The target is a ribosomal subunit interface protein from Bacteriovoracaceae, possibly one domain of it: MNKTYASDMINDATLEIEKFAPKNSQLEIDVKEDPVGHFSTHIRLQTKYRTYFAKKEDMFLYKSFSKAIKAIKVQLEKKRAQHLHRHVSLKSIQT

The starting binder is an antibody Fv: VH: EVKLEESGGGLVQPGGSMKLSCAASGFTFDNNFYNWVRQSPEKGLEWVAEIRGYGGMNAIYYAESVKERFTILRDDSKSSVYLQMNSLRAEDTGIYYCSRARRRGPRGRYYGLDVWGAGTTVTVSS VL: DIQMTQSPTSLSASVGETVTITCRTSENVGKYLTWYQQKQGKSPQVLVYNANNLFDGVPSRFSGSGSGTQYSLKINSLQPEDFGTYYCQHSGVLTWTFGGGTKLEIK

Modelled complex:
């Protein structure tokens, strides 16, 4: 694995996650290559309310990154939708 | 004056805990990358941890030798960086430097660790 | 982790001489190679970044070169203030590694 290319991809992934991560989040990204040449990208995103994890594998480094970023984004969107649904339901009961 | 000033070092027993502080002054703190680097006669300079500031988010990285035992933290309101060290071992003994790297954009230039403090000494001994 | 091998481990030279310190990496690190100088009792200071760019205020007698897995720091016309220890460093994926250092003693 070209270490400079991977370092640049980690920086780019961080900038991408910054676009949707909640304020005051803590991000950790780890990339590993197994003996057969497959890549694994691990993302830990600690927010005020919970910590989100993604681990995605691919034979292409850029795909392991994009899959892991998407998995974090989907998890955040799902929790925001659950919160909105609960809030709307509570408001409807009060009226 | 651009400055990083470490504090909090001292003598600690194996298995103990210690928290180092690094106060920054003379420059804008927010979007820089901050590092802890330690030095011992046996190992020379050894990178320990980095916290990268990206406005409202931080990215954090650790050396494998300290992962799960050390936690790097920052407090932008105090322009400070911290290193919480738990389960300390004799091999953690050394001078701990706080250092800065400027934030880089996509594929941006890397200038190295361009500001260093004077260091604080940690001794892990029974 | 990337292995960083500096040579020589120590070196003595006279004022006015030209010296070269090398850093060999176990993997290609591209331009993400930095040289530091540490004087006795002081913290390290950056000399050269991105393999061959002098940091601001560094005398032009210092130069960096190399690519791939082999890098060099050259000091022309050695001065008394140049003694100390020199370290190479790479920016890796998630970890950064320093070389073991080269101690430069001036006769």
């Amino acid at each position: 694995m070209n270490k400079t290319y991977a370092s640049d991809m980690i920086n780019d992934a961080t900038l991408e996650i910054e676009k949707f991560a909640p304020k005051n989040s803590q991000l950790e990204i780890d990339v590993k290559e197994d003996p057969v040449g497959h890549f694994s990208t691990h993302i830990r995103l600690q927010t005020k309310y919970r910590t989100y994890f993604a681990k995605k594998e691919d034979m292409f480094l850029y795909k392991s990154f994009s899959k892991a970023i998407k998995a974090i984004k989907v998890q955040l969107e799902k929790k925001r939708a659950q919160h909105l649904h609960r809030h709307v339901s509570l408001k409807s009961i009060q009226t | 004056e651009v400055k990083l000033e470490e504090s909090g070092g001292g003598l600690v027993q194996p298995g103990g805990s210690m928290k180092l502080s690094c106060a920054a002054s003379g420059f804008t703190f927010d979007n820089n990358f901050y590092n802890w680097v330690r030095q011992s006669p046996e190992k020379g300079l050894e990178w320990v941890a980095e916290i990268r500031g990206y406005g409202g988010m931080n990215a954090i990285y650790y050396a494998e030798s300290v992962k799960e035992r050390f936690t790097i933290l920052r407090d932008d309101s105090k322009s400070s960086v911290y290193l919480q060290m738990n389960s300390l071992r004799a091999e953690d003994t050394g001078i701990y430097y706080c250092s800065r790297a400027r934030r880089r954009g996509p594929r941006g230039r890397y200038y190295g660790l361009d500001v260093w403090g004077a260091g604080t000494t940690v001794t892990v001994s029974s | 982790d990337i292995q960083m091998t500096q040579s020589p481990t120590s070196l003595s030279a006279s004022v006015g001489e030209t010296v070269t310190i090398t850093c060999r990496t176990s993997e290609n690190v591209g331009k993400y190679l930095t040289w530091y100088q540490q004087k006795q009792g002081k913290s390290p200071q950056v000399l050269v970044y991105n393999a061959n760019n002098l940091f601001d205020g560094v005398p032009s007698r210092f130069s960096g070169s190399g690519s791939g897995t082999q890098y060099s720091l050259k000091i022309n016309s050695l001065q008394p203030e140049d003694f100390g220890t020199y370290y190479c460093q790479h920016s890796g994926v998630l970890t950064w590694t320093f070389g073991g250092g080269t101690k430069l003693e001036i006769k």

The site combines a helical stretch, roughly Lys3 to Phe20, with a short loop and the strand that follows from Ser25. At the start, CDR-H2 pairs with that strand and rests against the helix, which CDR-H3 and the light chain also touch. Antibody residues carry H: or L: for heavy or light and are numbered sequentially along each chain; target residues have no prefix. All structures and binding effects here are computed predictions, untested by experiment.

Trial 1, L:N28H/V29T, scores below the starting design. The original CDR-L1 residues only graze Asn2 and Thr4, and the variant has no reliable pose. Such faint contacts do not explain the drop.

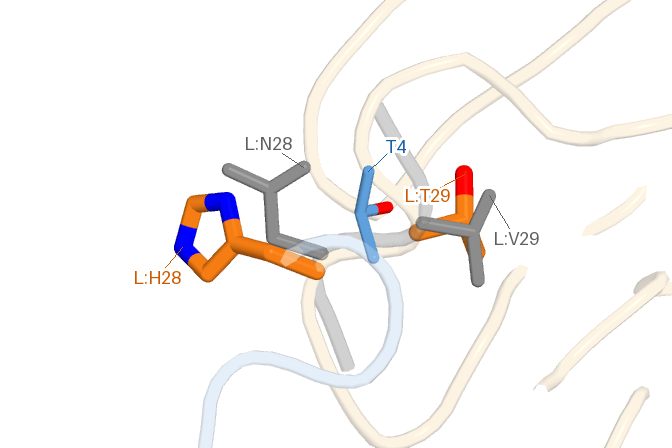
L:N28H/V29T near Thr4, with old side chains in gray, new ones in orange and target residues in blue. In every panel, a dashed line is a polar contact in that particular model; only those that persist from model to model count as bonds in the text.

Trial 2 puts H:G105Y/R107Y into CDR-H3 and scores below the start. H:Gly105 originally hydrogen-bonds to Asn11 through its backbone, while H:Arg107 just brushes Asp12. The bulky rings may crowd the helix, though the new pose is too uncertain to tell.

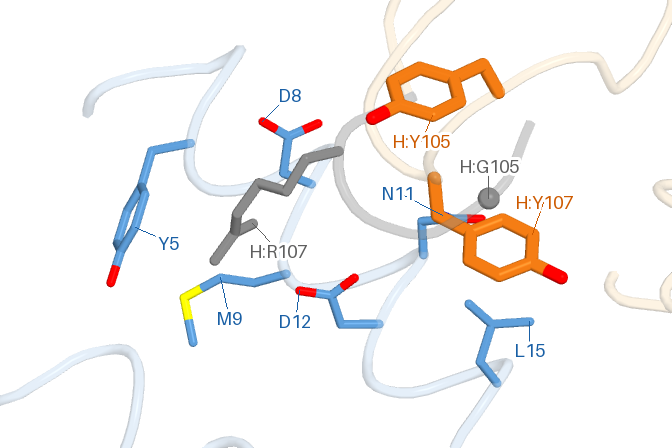
H:G105Y/R107Y laid onto the earlier pose, near Asp8, Asn11, Asp12 and Leu15.

With H:Y54V/R107N, trial 3 lands below the start. H:Tyr54 hydrogen-bonds to Asn11 and lies against Thr14, Leu15 and Glu18. Valine has neither its reach nor its hydroxyl, a plausible cost, but there is no dependable pose and the replacement at H:107 may also matter.

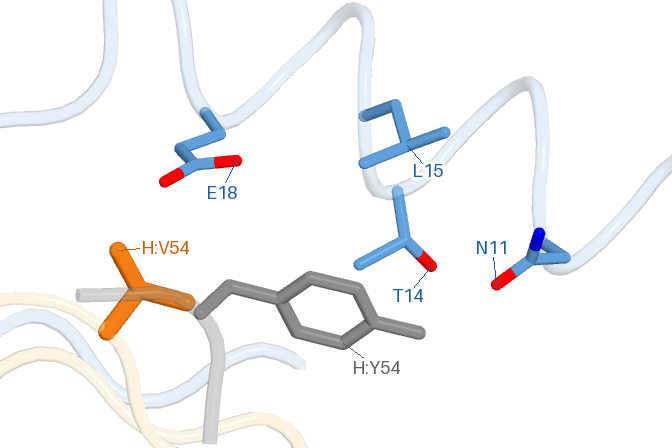
H:Y54V laid onto the earlier pose, beside Asn11, Thr14, Leu15 and Glu18.

Trial 4, H:A59L, scores above the start and becomes the best design so far. Alanine touches only Leu27, whereas leucine also reaches Ile10, Thr14 and Ile29, apparently filling a hydrophobic groove between helix and strand. H:Asn58 gains a hydrogen bond to Gln26, and the design comes out ahead despite losing some contacts, including the salt bridge from H:Arg104 to Asp8.

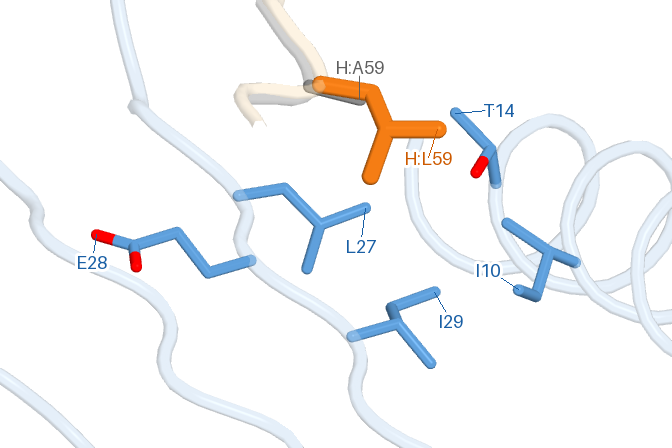
H:A59L among Ile10, Thr14, Leu27 and Ile29.

Trial 5 combines H:L59Y with L:G30L and scores far below the H:A59L design. No trustworthy pose emerges. Tyrosine may be too large for the groove that leucine occupies, although replacing L:Gly30, which has no consistent target contact, could also disturb its loop.

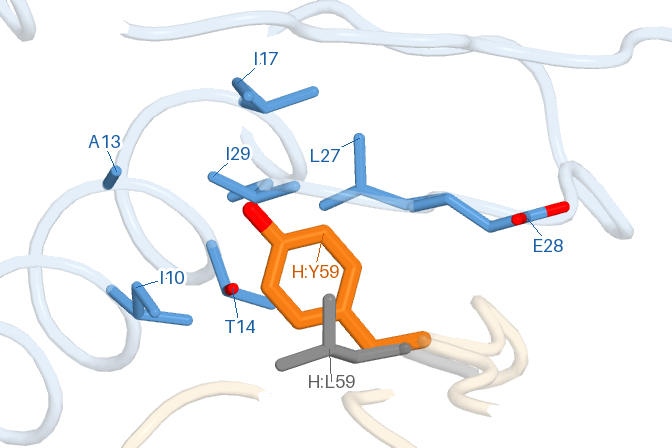
H:L59Y laid onto the earlier pose, near Ile10, Thr14, Leu27 and Ile29.

In trial 6, H:G56L with L:G92N scores below the best design so far. H:Gly56 makes a backbone hydrogen bond with Asn24, and L:Gly92 sits at the edge of Ser7. Leucine offers no polar group to the target's loop, but with the pose unresolved, neither replacement can be singled out.

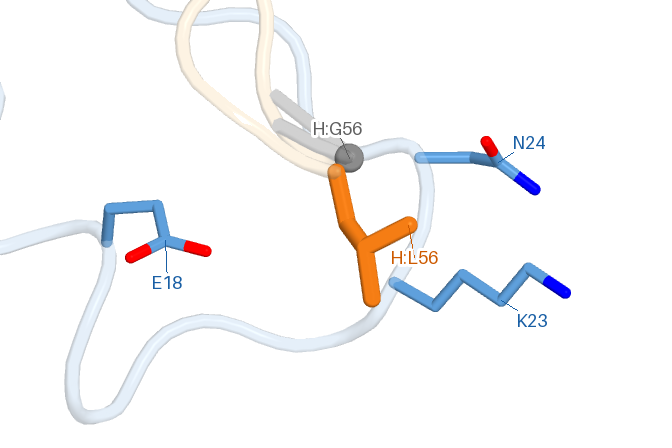
H:G56L near Glu18, Lys23 and Asn24.

Trial 7, H:G56K with L:G92M, scores far above the best design so far, and both replacements carry forward. H:Lys56 keeps the backbone bond with Asn24, lies against Glu18 and Lys23, and hydrogen-bonds to the backbone of Glu18 and Ala21. Its positive charge plausibly suits the exposed carbonyls where the helix ends. Elsewhere, H:Arg107 gains a salt bridge with Asp12 and H:Leu59 loses Ile29. L:Met92 only skims Lys3 and Thr4, so the contacts point toward lysine, though the pair is never separated.

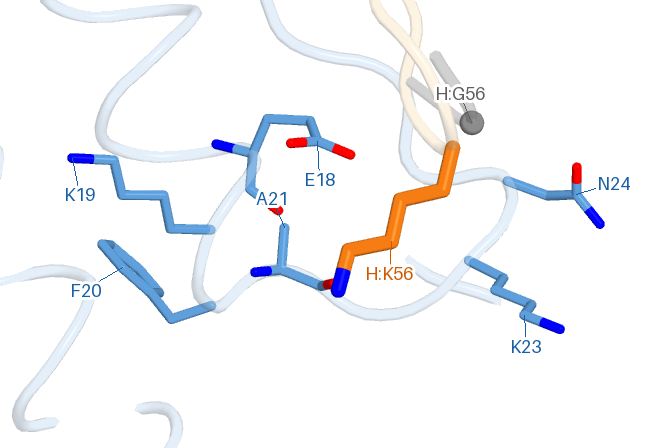
H:G56K beside Glu18, Ala21, Lys23 and Asn24.

Trial 8 pairs H:L59I with L:V93D and falls far below the trial 7 design. Beforehand, H:Leu59 rests on Ile10, Thr14 and Leu27, and L:Val93 on Ser7; afterward, the pose is uncertain. Isoleucine branches closer to the backbone and may fit the groove poorly, while aspartate may put an unwelcome charge against the helix.

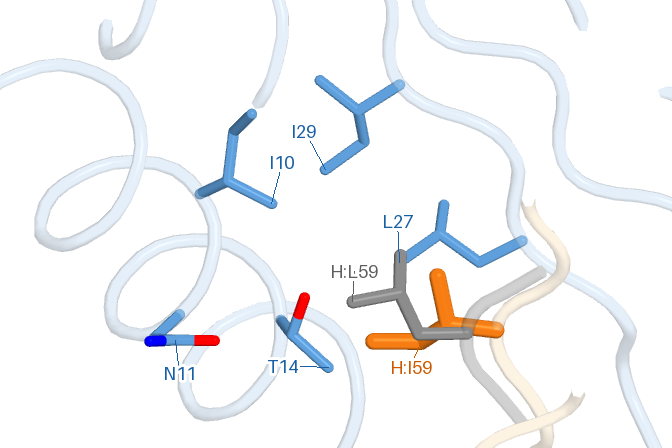
H:L59I near Ile10, Thr14 and Leu27.

H:N58L, in trial 9, scores far below the best design so far. H:Asn58 pairs its backbone with Ser25 and Leu27 while hydrogen-bonding to Gln26. Leucine is similar in size but has no amide to offer, and the variant yields no convincing pose.

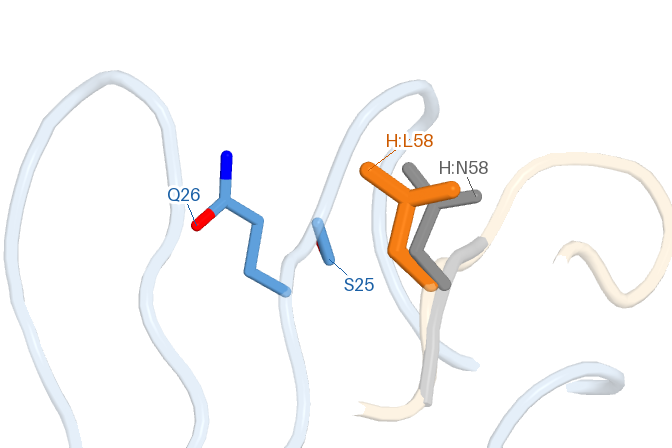
H:N58L beside Ser25 and Gln26.

Trial 10 makes H:N58I, which also scores far below the best design so far. Isoleucine preserves the backbone pairing and still touches Gln26, but the hydrogen bond to it disappears. Other contacts shift too: H:Leu59 leaves Ile10 and H:Arg109 loses a salt bridge with Asp8. Together, the leucine and isoleucine results suggest that asparagine's polar side chain matters here.

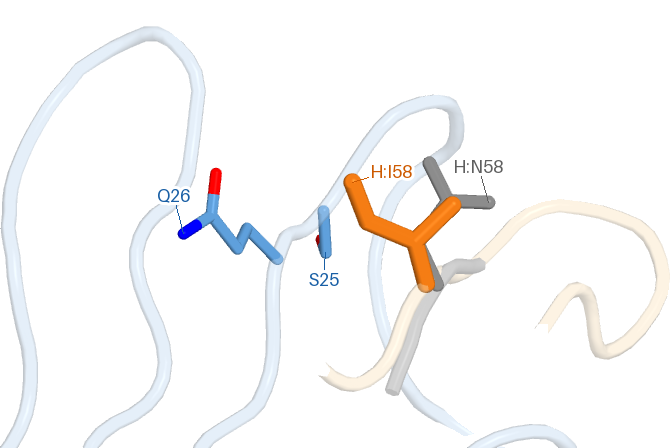
H:N58I next to Ser25 and Gln26.

Trial 11, H:M57V/R107K, scores above the best design so far and takes its place. Valine retains methionine's contacts with Glu18 and Leu27 but gives up Thr14, Ile17 and Ser25. H:Lys107 keeps arginine's salt bridge with Asp12, though not the one with Asp8. Meanwhile, H:Lys56 gains contact with Pro22 and a backbone bond with Ser25. The smaller valine may let CDR-H2 settle more closely, but its share of the gain is unknown.

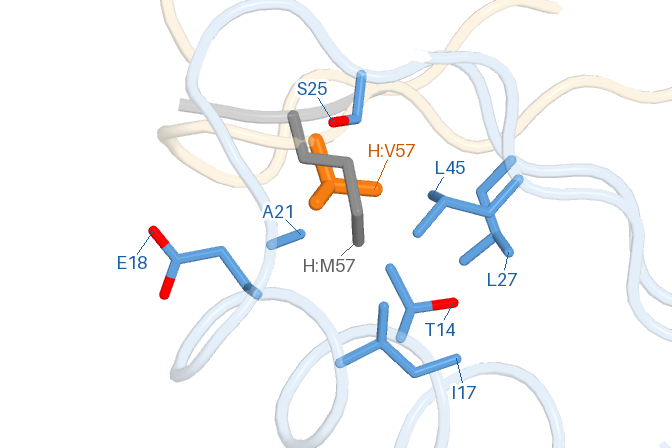
H:M57V among Thr14, Ile17, Glu18, Ser25 and Leu27.

For trial 12, H:V57L/R109V, the score drops below that of the trial 11 design. Leucine regains Ile17 and Ser25, yet H:Lys56 slips off Pro22. Valine at H:109 cannot make arginine's salt bridge with Asp8, and H:Lys107 loses its own with Asp12. The lost charge pairs may outweigh the added packing, or leucine may itself fit less well.

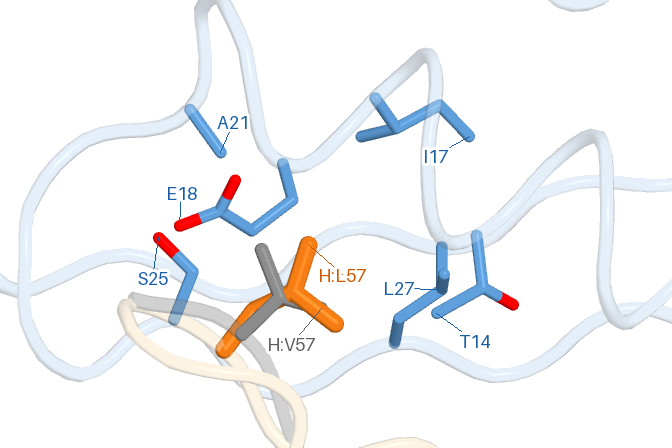
H:V57L near Ile17, Glu18, Ser25 and Leu27.

Trial 13, H:Y54H, comes in far below the best design so far. Tyrosine covers Asn11, Thr14 and Leu15 and hydrogen-bonds to Asn11, whereas histidine holds only Thr14. H:Lys56 also loses Pro22. Like valine earlier, the smaller ring seems too short to span this face of the helix.

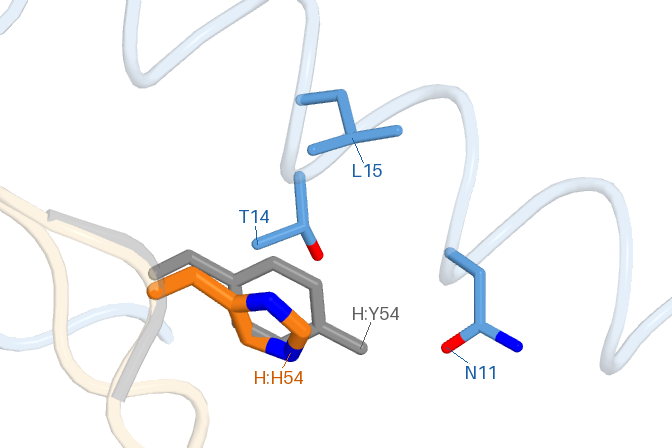
H:Y54H beside Asn11, Thr14 and Leu15.

In trial 14, H:L59Q scores below the best design so far. Glutamine touches and hydrogen-bonds to Thr14 but gives up leucine's contacts with Ile10 and Leu27. A polar bond appears to be a poor trade for hydrophobic packing here, even with added light-chain contacts to Lys3 and Ser7.

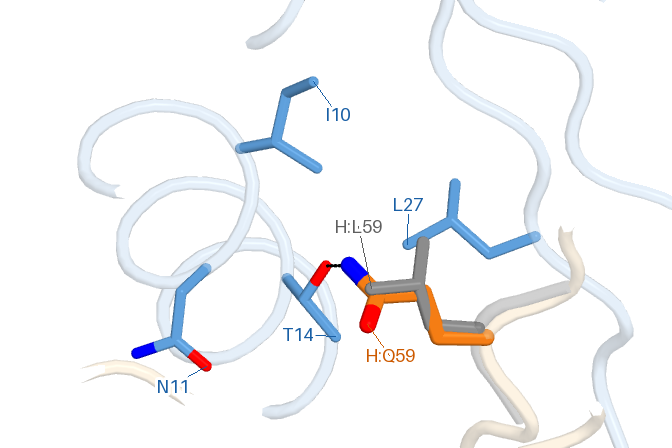
H:L59Q near Ile10, Thr14 and Leu27.

Trial 15 introduces H:I51V/L59R and scores far below the best design so far. Valine loses isoleucine's faint touch on Gln26. Arginine stays against Ile10 and Thr14 and hydrogen-bonds to Asn11 and Thr14, but leaves Leu27. H:Tyr54 also loses Leu15, and H:Lys107 swaps Asp12 for Asp8. A charge in the hydrophobic groove is a likely cost, though H:I51V may contribute.

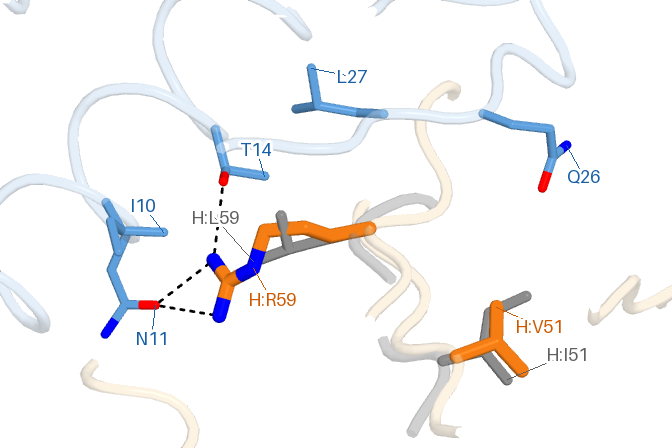
H:I51V/L59R with Ile10, Asn11, Thr14, Gln26 and Leu27.

The best design overall comes from trial 11. It carries H:G56K/M57V/A59L/R107K and L:G92M, scores far above the start, and has a confidently modeled interface.

Its sequence is: VH: EVKLEESGGGLVQPGGSMKLSCAASGFTFDNNFYNWVRQSPEKGLEWVAEIRGYGKVNLIYYAESVKERFTILRDDSKSSVYLQMNSLRAEDTGIYYCSRARRRGPKGRYYGLDVWGAGTTVTVSS VL: DIQMTQSPTSLSASVGETVTITCRTSENVGKYLTWYQQKQGKSPQVLVYNANNLFDGVPSRFSGSGSGTQYSLKINSLQPEDFGTYYCQHSMVLTWTFGGGTKLEIK

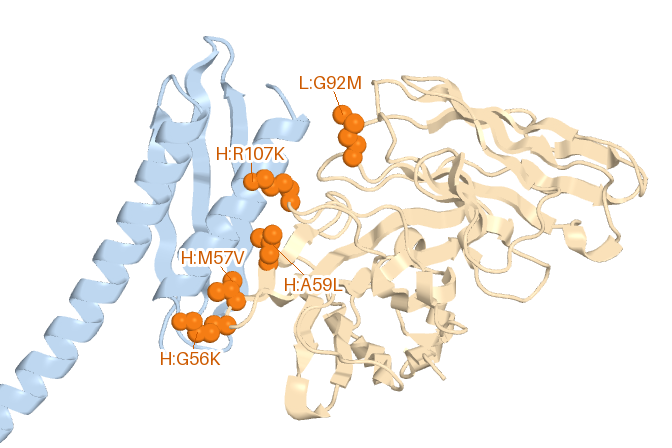
The final complex, with the target in pale blue, the binder in pale orange and side chains that differ from the start as orange spheres.

Against this target, the predictions favor a CDR-H2 that pairs its backbone with Asn24, Ser25 and Leu27 while its side chains grip the neighboring helix. The clearest preferences, each tested by single replacements, are tyrosine at H:54 to span Asn11 to Leu15, asparagine at H:58 to hydrogen-bond with Gln26, and leucine at H:59 to fill the groove between Ile10, Thr14 and Leu27.

Paired replacements give more tentative support to lysine at H:56 by the helix end, a compact valine at H:57, and positive side chains at H:107 and H:109 facing Asp12 and Asp8. The light chain completes the modeled interface, with L:Glu27 forming a salt bridge to Lys3 and the hydrophobic L:Val93 and L:Leu94 resting on the start of the helix.

The predictions discourage shrinking H:54, making H:58 hydrophobic or putting a polar side chain at H:59, and they offer no support for removing the positive charges at H:107 and H:109. Extra contacts alone are a poor guide: the favored side chains match both the shape and the polarity of the surface they meet.